# A nanobody against a DUF1440 protein, substitution by substitution

A tryptophan sits in a loop of the target site, on a surface that also presents several helix-borne arginines. The target is a DUF1440 domain-containing protein from Halobacteriales, and the binder is a nanobody. All structures here are modeled, so every effect on binding is a prediction, not a measurement.

Target sequence: MAGFLAGVVATVWKTATAITGRRQGLTALPSPFPLALIERIVGADAPRTTRYPVAAVSHLGYGGTMGAVFALLWPRGDGPRGAAWGAFLWVIQQAVFFPFVGWGPFGRDLSRTASLETLLHHLIYGLALGVLTRDGPEDR

Starting nanobody: QVQLVESGGGLVQPGRSLRLSCAASGYDDDIYYMAWYRQAPGKQRELVASINVGGLTEYADSVKGRFTISRDNGKNTVYLQMNSLKPEDTAVYYCNVNGTPYWGQGTQVTVSS

Folding the sequences together gives this model.
Amino acid sequence: MAGFLAGVVATVWKTATAITGRRQGLTALPSPFPLALIERIVGADAPRTTRYPVAAVSHLGYGGTMGAVFALLWPRGDGPRGAAWGAFLWVIQQAVFFPFVGWGPFGRDLSRTASLETLLHHLIYGLALGVLTRDGPEDR
Amino acid sequence: QVQLVESGGGLVQPGRSLRLSCAASGYDDDIYYMAWYRQAPGKQRELVASINVGGLTEYADSVKGRFTISRDNGKNTVYLQMNSLKPEDTAVYYCNVNGTPYWGQGTQVTVSS
């Protein structure tokens, strides 16, 4: 599966698990991270009919792009490499994007539990990405 | 426009109680998370208590056992019951919804002899 498409599919899996946990009240996150990021840029006053589609497109685009980058680094993926990539992306989220949305690096200004919850989400993404790219160009 | 209106603050003696309220309006979304923060003069804003839609609560160590957060089902209102107040609880108290960067004017709580 092409790296960009694999990244999009992996993002859908990660997002489905996050939505399920949120609907069951099991999340320490105050909102879905992609939504929080977009609200910082466009304002939380913007209608949800603007915020949600922009967050969804940006989230899928980022996941797809990071999948494409992963496939350039490891054309034939595996679970462990995918998980390592997911954990790396989590560090970037925690060091750069969590402070940007006001939650502090690694959840300092919110919750350590919330920070660790996003690690689970990124590991799900990375494992899925690694599996989806196992049959890369070298399989022929 | 998102509005957060905090109320219930005041000047009280140590050992007394106050109950804070916050009403949220104008937010075009469901509210899954509500929280109280406080900011004392010269200090950064800090989380005091939070509650999610499932009823999961978190408290700062300095207020555990003294403060209780609650929310009204079916309303966008959060409460903070503050018992056994201490001078170090003196601050402006702010509510927050869904972790957004929007803040109201807050309500002043002053605990002094």

Numbering runs sequentially along each chain, without an antibody scheme. The starting nanobody is the first working design.

## 1. Y27→H

Problem: Binder Y27, in CDR1, grazes target E39, A44 and R51. What does histidine do there?

Solution: Predicted affinity is lower, so tyrosine stays. The design cannot be placed reliably on the target, which leaves the cause open.

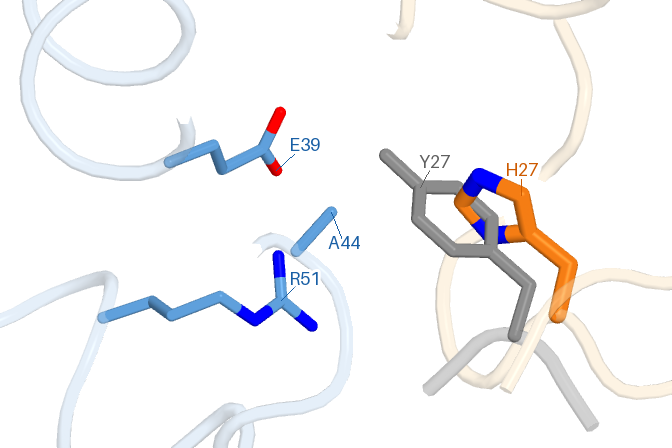
Y27→H near target E39, A44 and R51, with the old side chain gray, the new one orange and target residues blue. Each close-up shows one of several predicted models, with close polar atoms joined by dashes; the text counts only contacts that most of the models share.

## 2. N98→H

Problem: Binder N98, in CDR3, lightly contacts target P30 and S31. How does histidine compare?

Solution: Predicted binding is greatly reduced, and N98 remains. No dependable pose emerges, though a ring may be too bulky here.

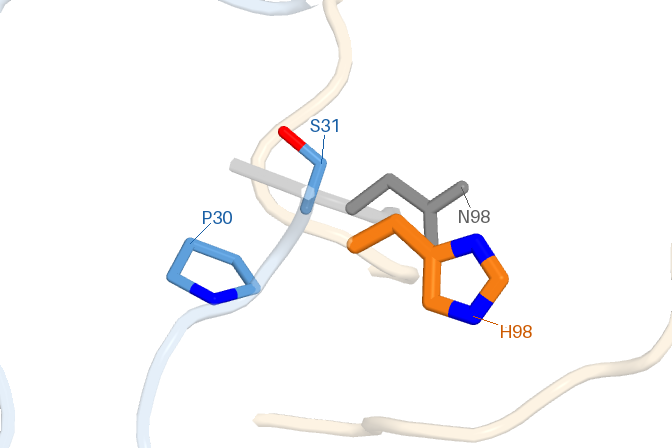
N98→H beside target P30 and S31.

## 3. Y27→N

Problem: What if binder Y27, brushing target E39, A44 and R51, becomes a small amide?

Solution: This design is expected to be a weaker binder and is dropped. Its contacts are uncertain, but polarity alone seems not to replace tyrosine.

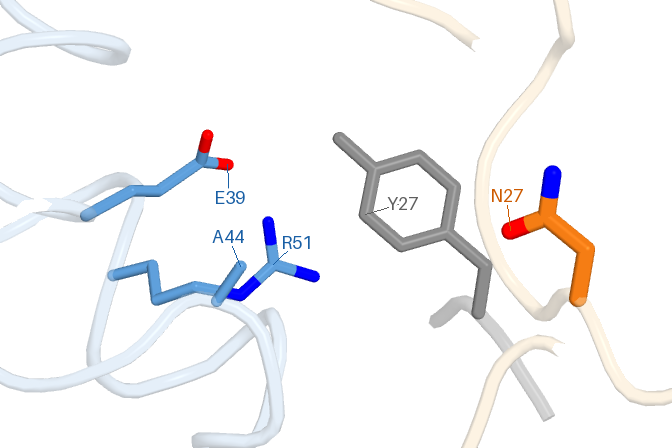
Y27→N with target E39, A44 and R51.

## 4. N98→F

Problem: How does phenylalanine fare where binder N98 skims target P30 and S31?

Solution: The predicted effect is strongly negative, so asparagine stays. The pose is again unresolved, but both ring substitutions are consistent with limited room.

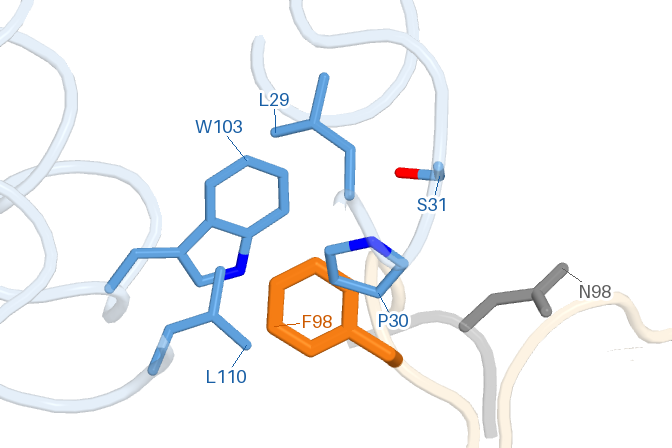
N98→F laid onto the earlier design's pose, with target L29, P30, S31, W103 and L110.

## 5. D29→G

Problem: Binder D29, in CDR1, forms salt bridges with target R48 and R51, hydrogen-bonds to and rests against target Y52, and lies near the like-charged target E39. What follows from removing its side chain?

Solution: Predicted affinity is higher, and G29 enters the working design. Glycine only grazes target R48, R51 and Y52. However, binder Y27 gains contact with target A44 and a hydrogen bond to target R51, while binder D28 gains a salt bridge with target R48. Relief of repulsion and a more flexible loop may let these neighbors settle.

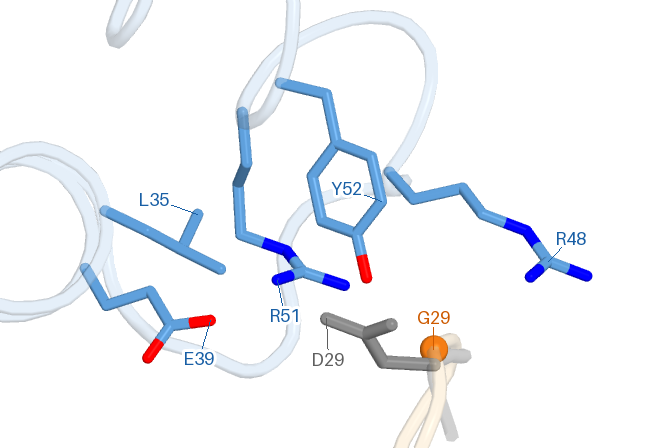
D29→G among target E39, R48, R51 and Y52.

## 6. N52→F

Problem: Binder N52, in CDR2, hydrogen-bonds to the target backbone at G25 and T27. What does phenylalanine change?

Solution: Predicted binding is essentially unchanged, and N52 is retained. The ring lies against target A28 and L29, and binder N98 settles against target S31. Nonpolar contact may offset the lost bonds.

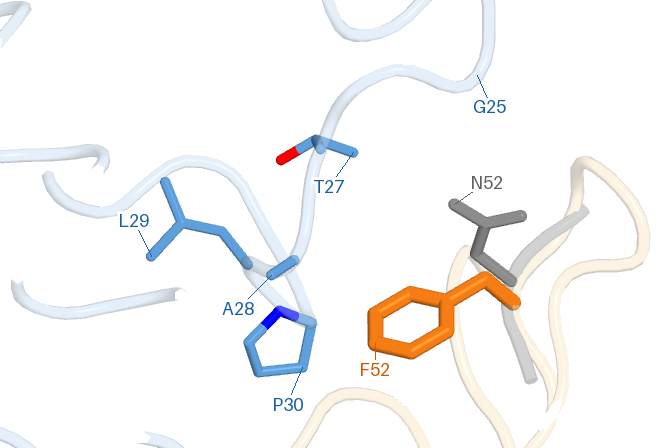
N52→F near target G25, T27, A28 and L29.

## 7. G26→S

Problem: Binder G26, in CDR1, has no lasting target contact. Does serine make a difference?

Solution: Predicted binding is reduced, so glycine stays. Serine makes no stable contact either. Binder Y27 loses its contact with target A44 and its bond to target R51, and the backbone of binder V2 loses its bond to target D45. Glycine may allow a loop shape that positions these residues.

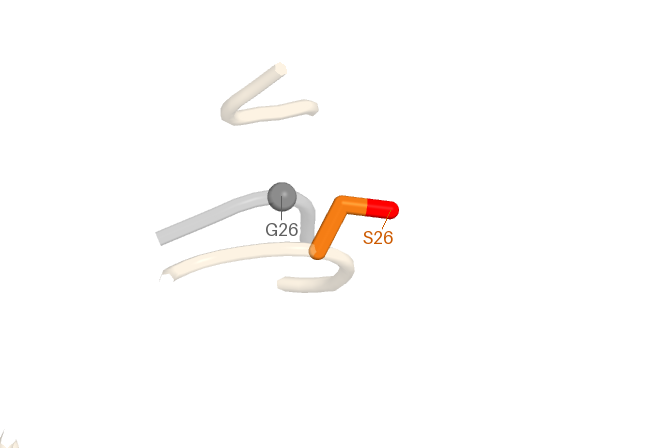
G26→S, with no target residue close enough to be drawn.

## 8. D28→G

Problem: Binder D28, in CDR1, lies against target R48, pairs with its charge and hydrogen-bonds to its backbone. Its own backbone bonds to target R51. What happens with glycine?

Solution: The predicted effect is negative, and D28 is kept. Only the backbone bond to target R51 survives at this position. Binder Y27 also loses its bond to that arginine, and binder V2 and Y102 lose bonds to target D45. The aspartate probably anchors the loop.

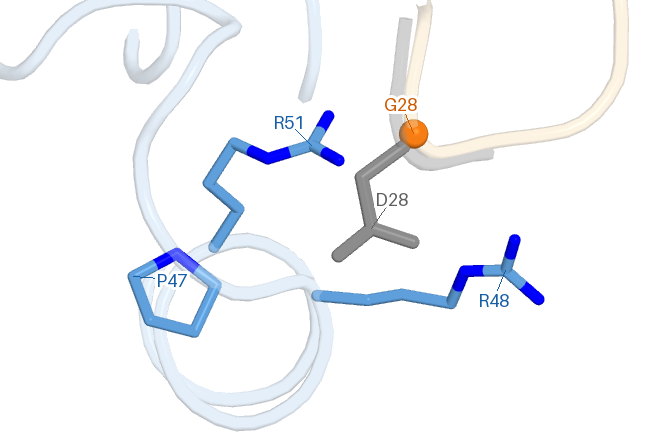
D28→G beside target P47, R48 and R51.

## 9. Y102→Q

Problem: Binder Y102, in CDR3, rests against target A44 and D45 and hydrogen-bonds to both. How does glutamine compare?

Solution: Predicted affinity is about the same, and Y102 remains. Glutamine scarcely reaches those residues, so the contacts do not explain the tolerance.

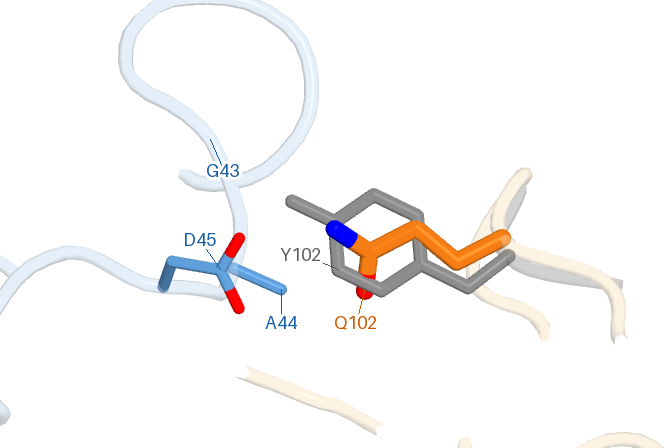
Y102→Q with target G43, A44 and D45.

## 10. Y27→D

Problem: Binder Y27 now hydrogen-bonds to target E39 and R51 and sits against target E39 and A44. What does aspartate do?

Solution: This design is expected to be a much weaker binder, so Y27 stays. No trustworthy pose is available, but losing the ring while placing an acid near target E39 is a plausible cause.

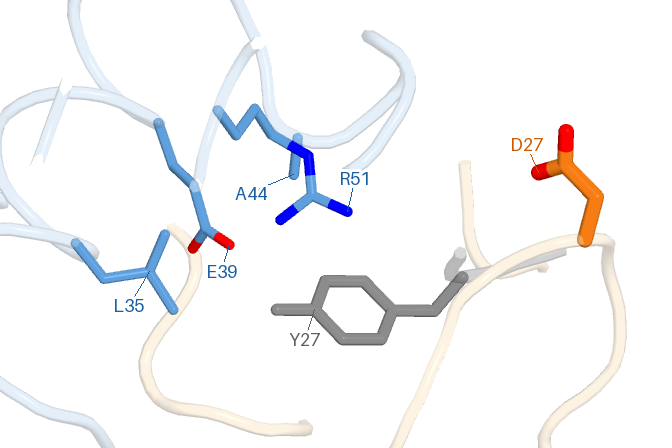
Y27→D laid onto the earlier design's pose, with target L35, E39, A44 and R51.

## 11. P101→Q

Problem: Binder P101, in CDR3, leans on target R40. What is the effect of glutamine?

Solution: Predicted binding is improved, and Q101 joins the working design. It contacts target V101 and hydrogen-bonds to that residue's backbone, while binder N98 settles against target S31. The gain may come from exchanging rigid proline for a flexible, polar residue, and need not depend on that particular bond.

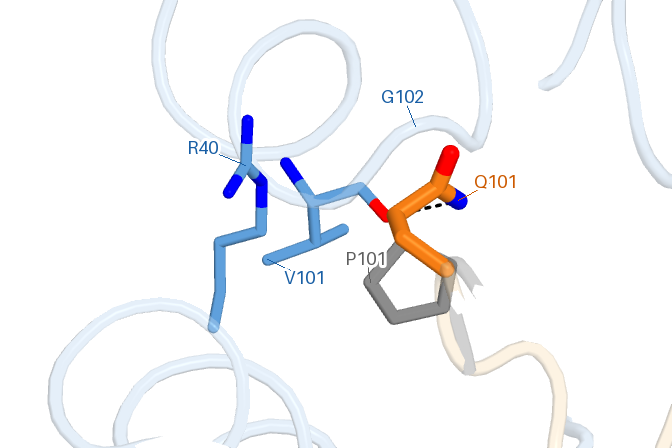
P101→Q near target R40, V101 and G102.

## 12. L56→N

Problem: Binder L56, in CDR2, brushes target G25, L26 and T27. What if it becomes asparagine?

Solution: The predicted effect is neutral, and leucine stays. Asparagine hydrogen-bonds to the backbone of target G25, but binder E58 loses its bond to target S111, perhaps an even trade.

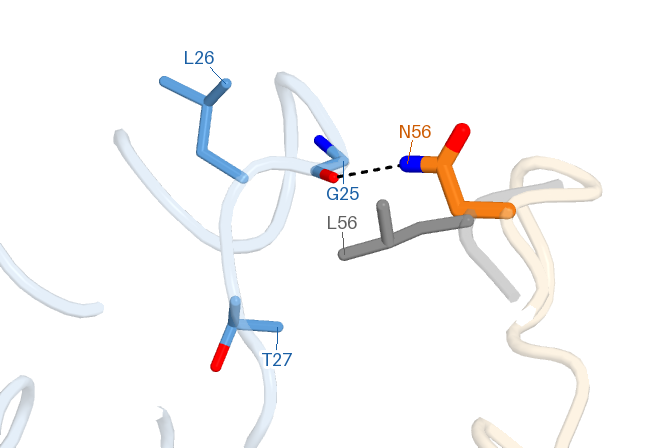
L56→N beside target G25, L26 and T27.

## 13. Y32→D

Problem: Binder Y32, in CDR1, lies against target R22, S31 and P32. How does aspartate fare?

Solution: Predicted affinity is higher, and the working design takes D32. It forms a salt bridge with target R22. That pairing apparently outweighs losing the ring's contacts, the backbone bond from binder D30 to target Y52, and the contact of binder N98 with target S31.

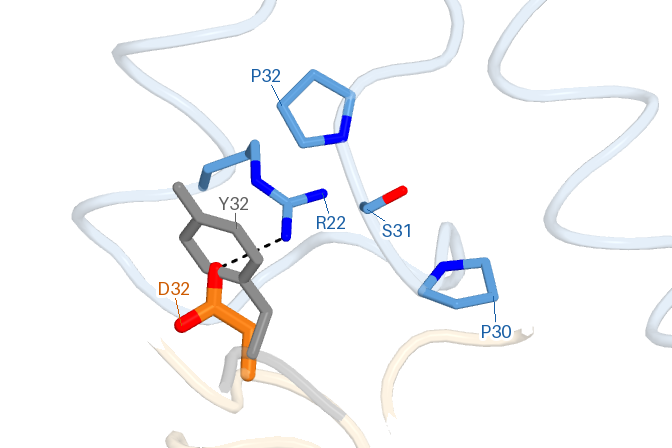
Y32→D with target R22, P30, S31 and P32.

## 14. G99→L

Problem: The backbone of binder G99, in CDR3, hydrogen-bonds to the site's tryptophan, target W103. What does a leucine side chain bring?

Solution: Predicted affinity is far lower, so G99 remains. Leucine contacts target P30, W103 and L110, but the bond to the tryptophan disappears, as do bonds from binder Q101 and Y102 to the target backbone. The added bulk probably displaces CDR3.

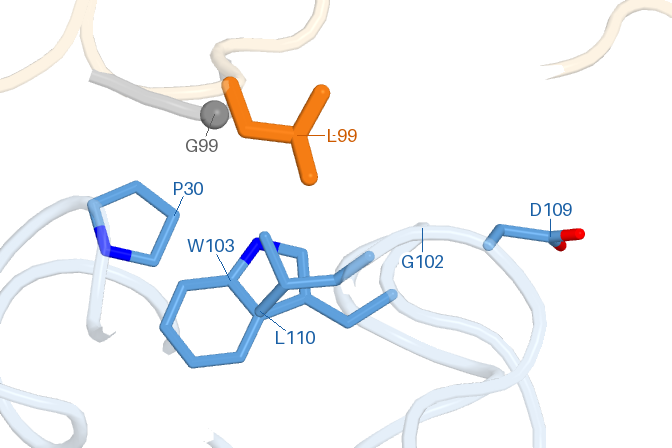
G99→L among target P30, W103 and L110.

## 15. V53→I

Problem: Binder V53, in CDR2, makes no consistent target contact. Does the slightly larger isoleucine matter?

Solution: Predicted binding is effectively unchanged, and valine is kept. Isoleucine finds no steady partner either, which likely explains the result.

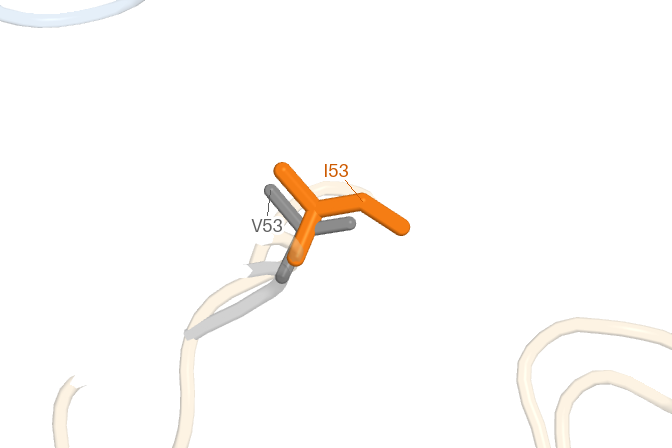
V53→I, with no target residue near enough to show.

## 16. L56→S

Problem: What if binder L56, in light contact with target G25, L26 and T27, shrinks to serine?

Solution: Predicted affinity holds about level, and L56 stays. Serine has no lasting contact, and binder N52 loses its bond to target G25. Binder Q1 and V2 gain contact with target D45 and A44 respectively, possibly compensating.

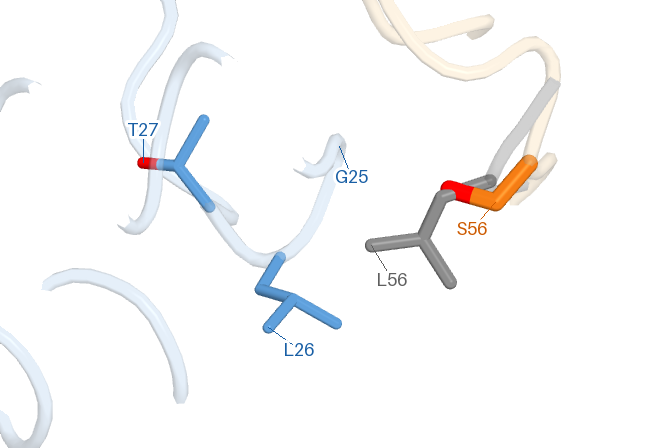
L56→S near target G25, L26 and T27.

## 17. E58→S

Problem: Binder E58, in CDR2, hydrogen-bonds to target S111. How does the shorter serine compare?

Solution: The predicted effect is neutral, so E58 remains. That bond disappears, along with the bond from binder N52 to target G25, suggesting that neither is essential.

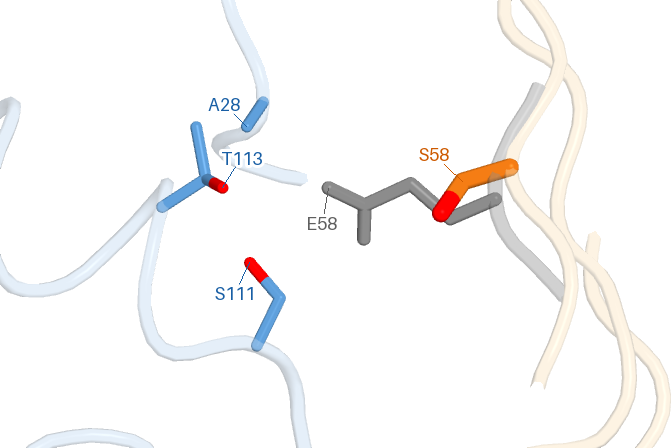
E58→S with target A28, S111 and T113.

## 18. Q101→N

Problem: Binder Q101 hydrogen-bonds to the backbone of target V101. What happens with a shorter amide?

Solution: Predicted binding is about unchanged, and glutamine stays. Asparagine gives up the bond and rests against target R40, as proline does. This supports the idea that replacing proline matters more than the bond itself.

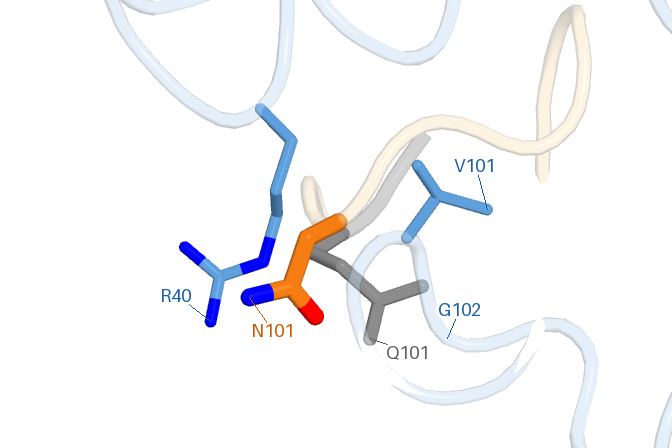
Q101→N beside target R40, V101 and G102.

## What this target wants

The best design overall carries D29→G, Y32→D and P101→Q. It is expected to be a much stronger binder than the starting nanobody, with moderate confidence in its modeled interface.

Final nanobody: QVQLVESGGGLVQPGRSLRLSCAASGYDGDIDYMAWYRQAPGKQRELVASINVGGLTEYADSVKGRFTISRDNGKNTVYLQMNSLKPEDTAVYYCNVNGTQYWGQGTQVTVSS

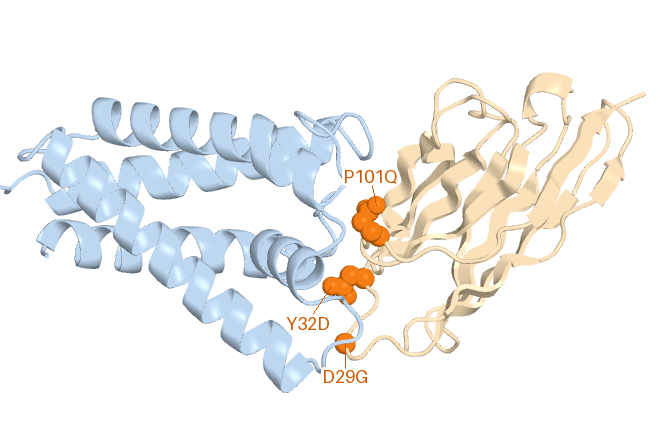
The final complex, with the target pale blue, the binder pale orange and the side chains that differ from the start as orange spheres.

The predictions favor an interface carried by CDR1 and CDR3. In CDR1, they favor aspartates at binder positions 28 and 32, facing target R48 and R22, and tyrosine at 27, reaching target E39, A44 and R51. Glycine is preferred at binder positions 26 and 29. Aspartate is disfavored at 27 and 29, plausibly because target E39 is close.

In CDR3, the predictions favor asparagine at binder position 98, glycine at 99 with its backbone bonded to target W103, and an amide side chain over proline at 101. Rings at 98 and leucine at 99 carry large predicted penalties and are best avoided. Binder positions 52, 53, 56, 58 and 102 tolerate the substitutions tried, with no clear predicted gain.